Interviewer: The starting design is an antibody Fv against a DNA polymerase beta domain protein region from the Bacteroidota/Chlorobiota group.

Target: METTQNIANKLSKLKVRLKERYPISSMALFGSYARNEQTDTSDVDIMVEFDGKIGIRFIDLANEIEKALGLKVDLVSKKGIKEQYLNTILSDLIYV

Starting design: VH: EVQLQQSGPELVKPGASVKVSCKASGYTSTNEFIYWVKQNHGESLEWIAYINLRDEGTFYNQKFQGKATVTLDKSSSTAFMHLNSLTSEDSAVYYCARLGTRSDFWGQGTLVTVSA VL: QAVVTQESALTTSPGETVTLTCRSSTGALADDYYVNWVQEKPDHLFSGLIGVTSNRYPGVPARFSGSLTGDKAVLTITGAQTEDEAIYFCALISSDLQVFGGGTKLTVL

Numbering the heavy chain (HC) and light chain (LC) each sequentially, how does it sit?

Designer: HC Phe33, Tyr50 and Leu99 gather around target Ile56, at a helix's hydrophobic start. HC Asn31 hydrogen-bonds to a neighbouring strand, and LC Tyr34 to target Arg21, Tyr22 and Glu64. These structures and all outcomes are model predictions, so experiments might disagree.

Interviewer: What does LC I93L in CDR-L3 do?

Designer: Predicted affinity falls. The isoleucine only grazes target Ile56, Arg57 and Asp60, yet with leucine the complex has no reliable placement. Such light contacts don't explain the loss.

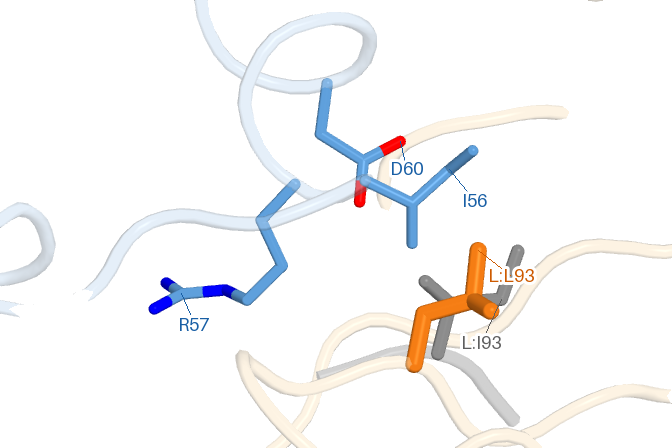
LC I93L near target Ile56, Arg57 and Asp60, with the old side chain gray, the new one orange and target residues blue. The close-ups each come from a single predicted structure, whose polar contacts are dashed; a bond that most other predictions lack is treated as absent in the text.

Interviewer: And HC Y50M with LC D31Y, N55W and S94N?

Designer: The variant is predicted to bind worse, and its position is uncertain. Methionine cannot reproduce the CDR-H2 tyrosine's hydrogen bond to the target Ile56 backbone, but the substitutions at the peripheral LC sites could also matter.

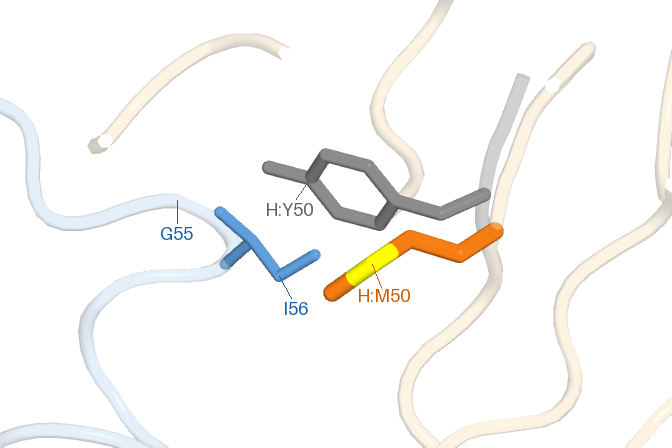
HC Y50M beside target Gly55 and Ile56.

Interviewer: What about HC T101R in CDR-H3?

Designer: It comes out behind in the prediction. Threonine rests against target Ala62 and Asn63. Arginine is longer and charged, but without a dependable pose I can't say what it meets.

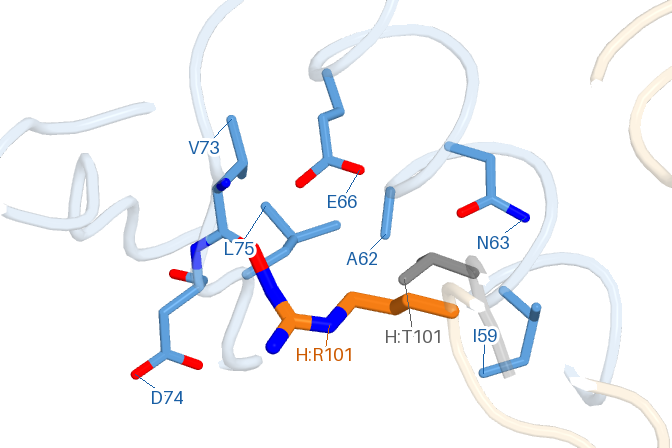
HC T101R near target Ala62, Asn63 and Glu66.

Interviewer: How does HC N31I in CDR-H1 fare?

Designer: The modelled interaction gets weaker, with no settled arrangement. Asparagine hydrogen-bonds to the backbone of target Val73 and Leu75. Isoleucine's side chain cannot, which plausibly accounts for it.

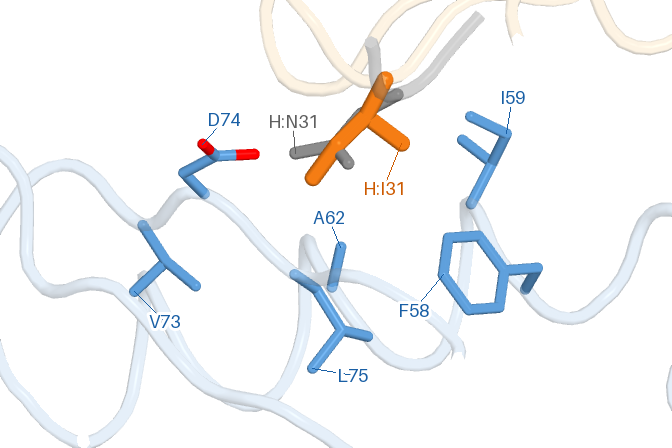
HC N31I near target Val73, Asp74 and Leu75.

Interviewer: Suppose HC N31I comes with HC F33L, HC T101F and LC Y34N?

Designer: Predicted affinity drops, and the docking is unclear. Besides losing the asparagine, this removes the ring covering target Gly55 to Ile59 and the one bridging Arg21 and Glu64, while enlarging HC residue 101. Their effects can't be separated.

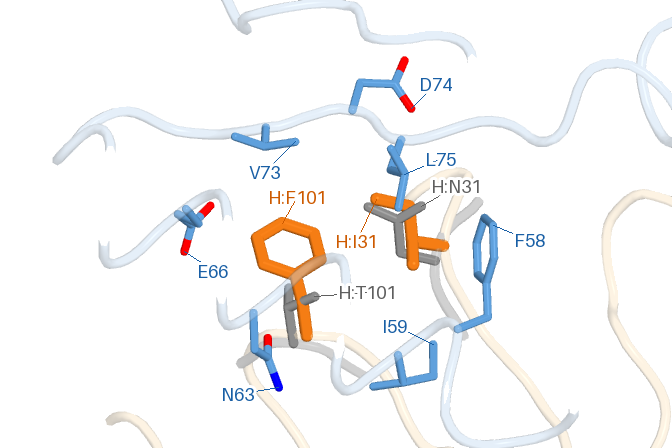
HC N31I and T101F near target Phe58, Asn63 and Leu75.

Interviewer: What happens with HC T101L plus LC Y34F, V52H and S94T?

Designer: The modelled interaction gets stronger, making this the parent. In CDR-L2, histidine keeps valine's contact with target Asn63 and adds a hydrogen bond to Asp60, while LC Asn55 gains one to Asn63. LC Phe34 gives up tyrosine's hydrogen bonds but still lies against Asp60 and Glu64. HC Leu101 keeps threonine's contacts, and LC Thr94 stays marginal. The new bonds may help, though no substitution is isolated.

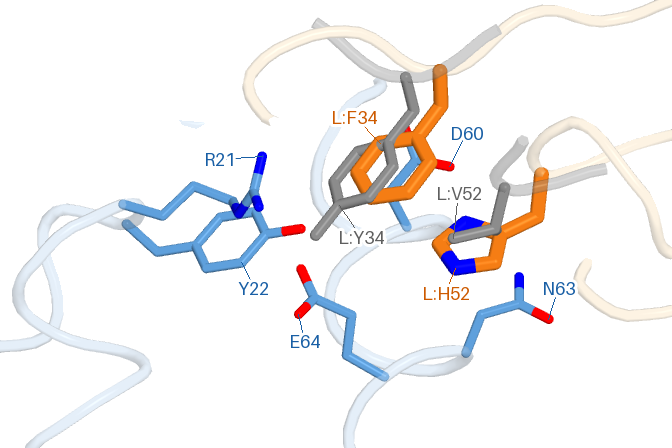
LC Y34F and V52H near target Asp60, Asn63 and Glu64.

Interviewer: Next, HC F59I and L101G with LC D32N and T94K?

Designer: This is predicted to bind far worse, with no trustworthy pose. In the parent, HC Phe59 covers target Lys53 and Gly55, HC Leu101 meets Ala62 and Asn63, and LC Asp32 forms a salt bridge with Arg21. Shedding both bulk and that charge pair may be too much.

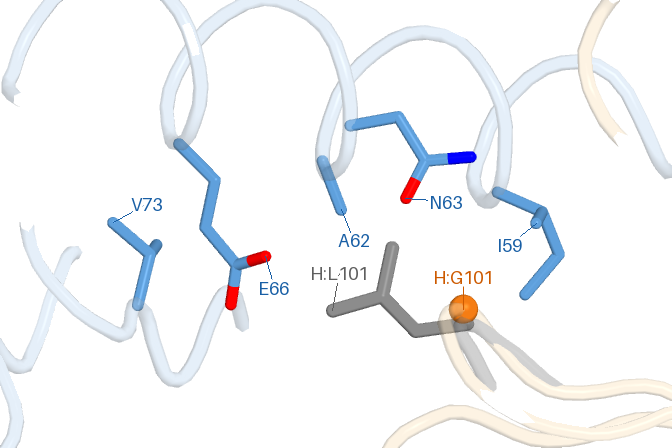
HC L101G near target Ala62 and Asn63.

Interviewer: And HC L101R with LC D31L?

Designer: The pair comes out ahead in the prediction and is carried forward. Arginine keeps leucine's contact with target Ala62, forms a salt bridge with Glu66, and hydrogen-bonds to Asn63 and the Val73 backbone. LC residue 31 loses its backbone bond to Arg21, LC Asn55 loses its bond to Asn63, and LC Tyr33 gains contact with Arg57. Arginine looks the likelier contributor, but it was unfavorable in the starting design, so its value probably depends on its surroundings.

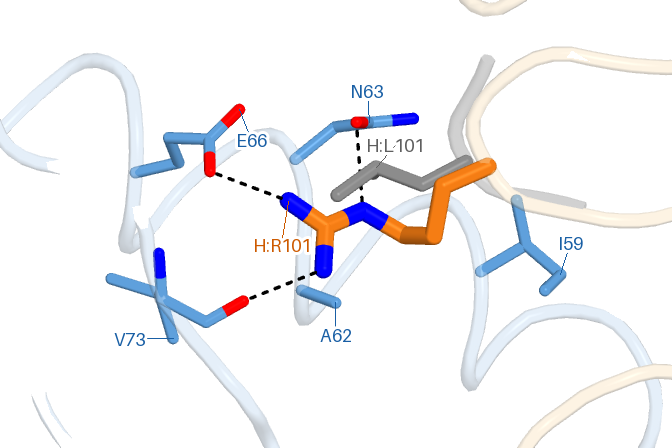
HC L101R near target Ala62, Asn63, Glu66 and Val73.

Interviewer: What of HC N31A, F33Y and F59V with LC T94N?

Designer: Predicted affinity falls sharply, and the binder isn't reliably placed. Alanine cannot make asparagine's bond to the target Leu75 backbone, tyrosine brings a hydroxyl to the hydrophobic site around Ile56 and Ile59, and valine offers Lys53 less surface. Any could contribute.

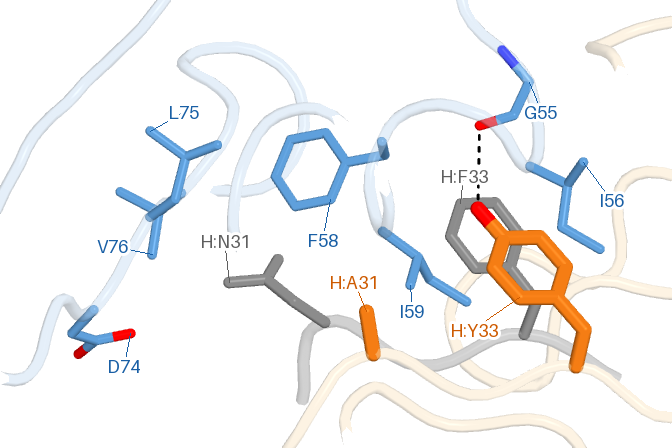
HC F33Y and N31A near target Ile56, Phe58, Ile59 and Leu75.

Interviewer: How about HC R101L with LC H52V?

Designer: The modelled interaction gets much weaker. Both residues still touch the helix, but the salt bridge to target Glu66 and hydrogen bonds to Asn63, Val73 and Asp60 disappear. HC Arg54 also leaves Gly80. Nonpolar contact alone seems insufficient along this polar stretch.

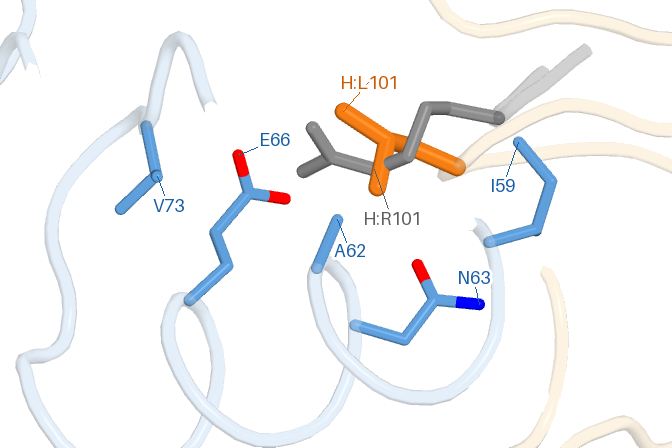
HC R101L near target Ala62, Asn63 and Glu66.

Interviewer: And HC G100M with R101S?

Designer: That lands far behind in the prediction, without a clear binding mode. Serine is too short to reproduce arginine's reach to target Glu66 and Val73. Methionine may also crowd the spot where glycine skims Ile59.

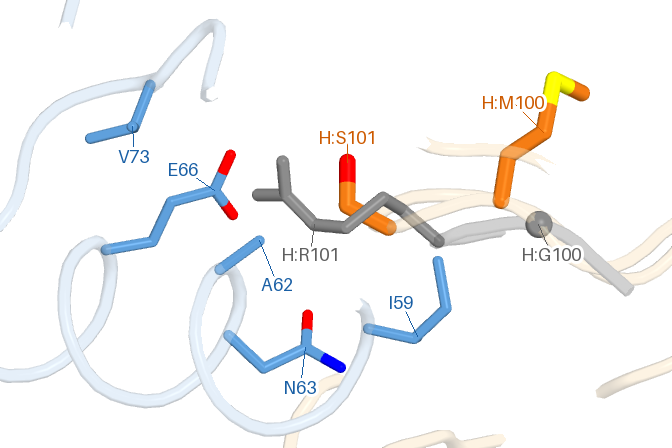
HC R101S and G100M near target Ile59, Asn63 and Glu66.

Interviewer: What does HC R54D in CDR-H2 do?

Designer: Predicted affinity is about unchanged, so the parent stays. Arginine touches target Val76 and hydrogen-bonds to the Gly80 backbone, whereas aspartate makes no lasting contact. A like-charge approach between HC Arg102 and target Lys72 also disappears, perhaps offsetting the loss.

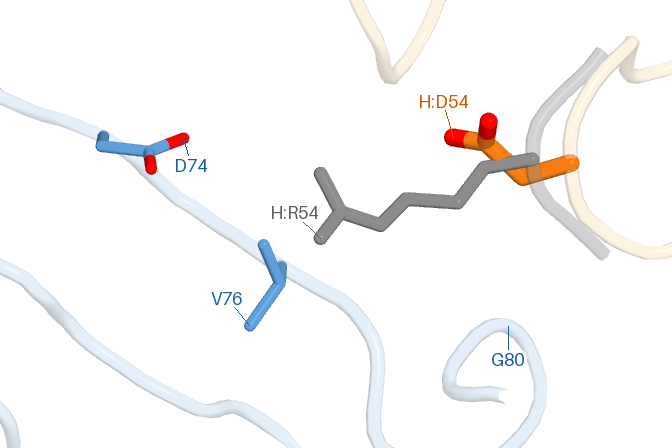
HC R54D near target Val76 and Gly80.

Interviewer: Then HC D55N with LC D32I, T94N and D96K?

Designer: The variant is predicted to bind much worse, and its placement is doubtful. The replaced aspartates lie near target Lys79, Arg21 and Lys53, respectively. Most of these contacts are faint, but removing negative charge near basic residues could be costly.

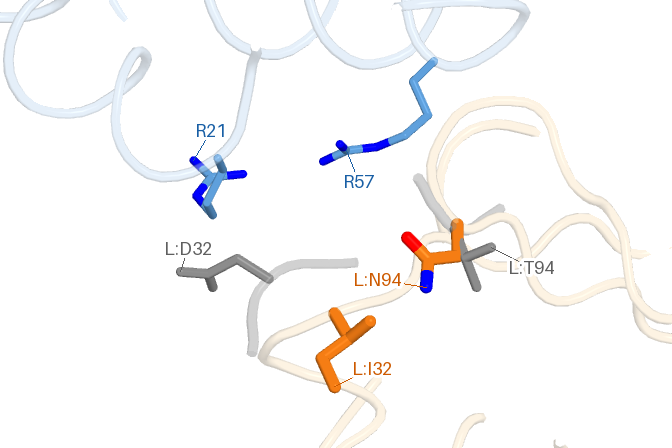
LC D32I and T94N, laid onto the parent's pose, near target Arg21 and Arg57.

Interviewer: What about HC Y50W, R54Y and D55R with LC D32N?

Designer: Predicted affinity drops steeply. Tryptophan still touches target Ile56 but loses tyrosine's backbone bond and its contact with Gly55. HC Tyr54 only brushes Gly80, HC Arg55 brings positive charge near Lys79, and LC Asn32 lets go of Arg21. No single cause stands out.

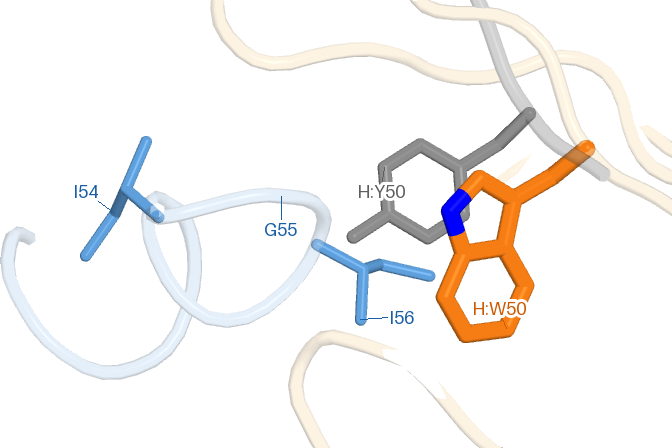
HC Y50W beside target Gly55 and Ile56.

Interviewer: And HC Y50D alone?

Designer: It is predicted to bind better and becomes the parent. Aspartate stays against target Gly55 and Ile56 without tyrosine's backbone bond. HC Arg101 gains contact with Ile59, while LC Tyr33 leaves Arg57. A smaller side chain may let the helix settle differently, though the contacts don't establish why.

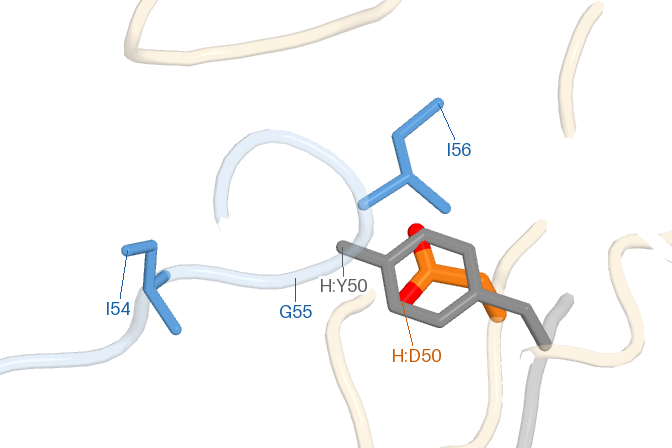
HC Y50D beside target Gly55 and Ile56.

Interviewer: Which design is best overall?

Designer: That one, carrying HC Y50D and T101R with LC D31L, Y34F, V52H and S94T. It is predicted to bind far better than the start, with a confidently modelled interface.

Final design: VH: EVQLQQSGPELVKPGASVKVSCKASGYTSTNEFIYWVKQNHGESLEWIADINLRDEGTFYNQKFQGKATVTLDKSSSTAFMHLNSLTSEDSAVYYCARLGRRSDFWGQGTLVTVSA VL: QAVVTQESALTTSPGETVTLTCRSSTGALALDYFVNWVQEKPDHLFSGLIGHTSNRYPGVPARFSGSLTGDKAVLTITGAQTEDEAIYFCALITSDLQVFGGGTKLTVL

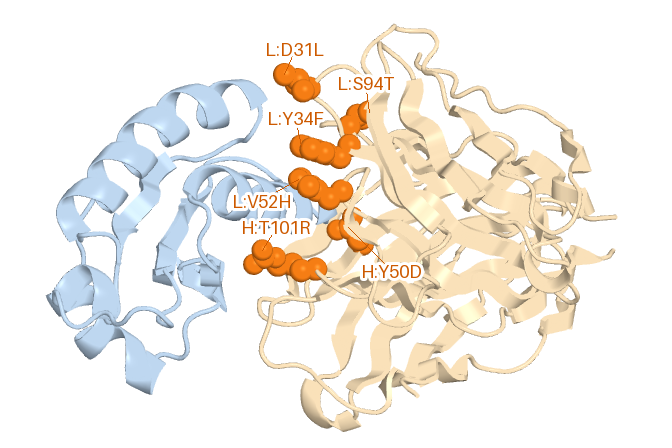
The final complex, with the target pale blue, the binder pale orange and side chains differing from the start as orange spheres.

Interviewer: What does this target want from a binder?

Designer: The predictions favor hydrophobic cover around target Ile56 and Ile59, supplied by HC Phe33, HC Leu99 and LC Ile93, with HC Phe59 over Lys53 and Gly55. Aspartate is preferred to tyrosine at HC 50. Along the polar part of the helix, they favor hydrogen-bond donors together: a long, positive HC Arg101 reaching Asn63 and Glu66, and LC His52 meeting Asp60, with LC Phe34 alongside. HC 54 appears more forgiving.

Avoid isoleucine in place of HC Asn31, and leucine at LC 93. On weaker evidence from combined substitutions, avoid shortening HC Arg101, enlarging HC Gly100, or removing the aspartates facing target Arg21, Lys53 and Lys79.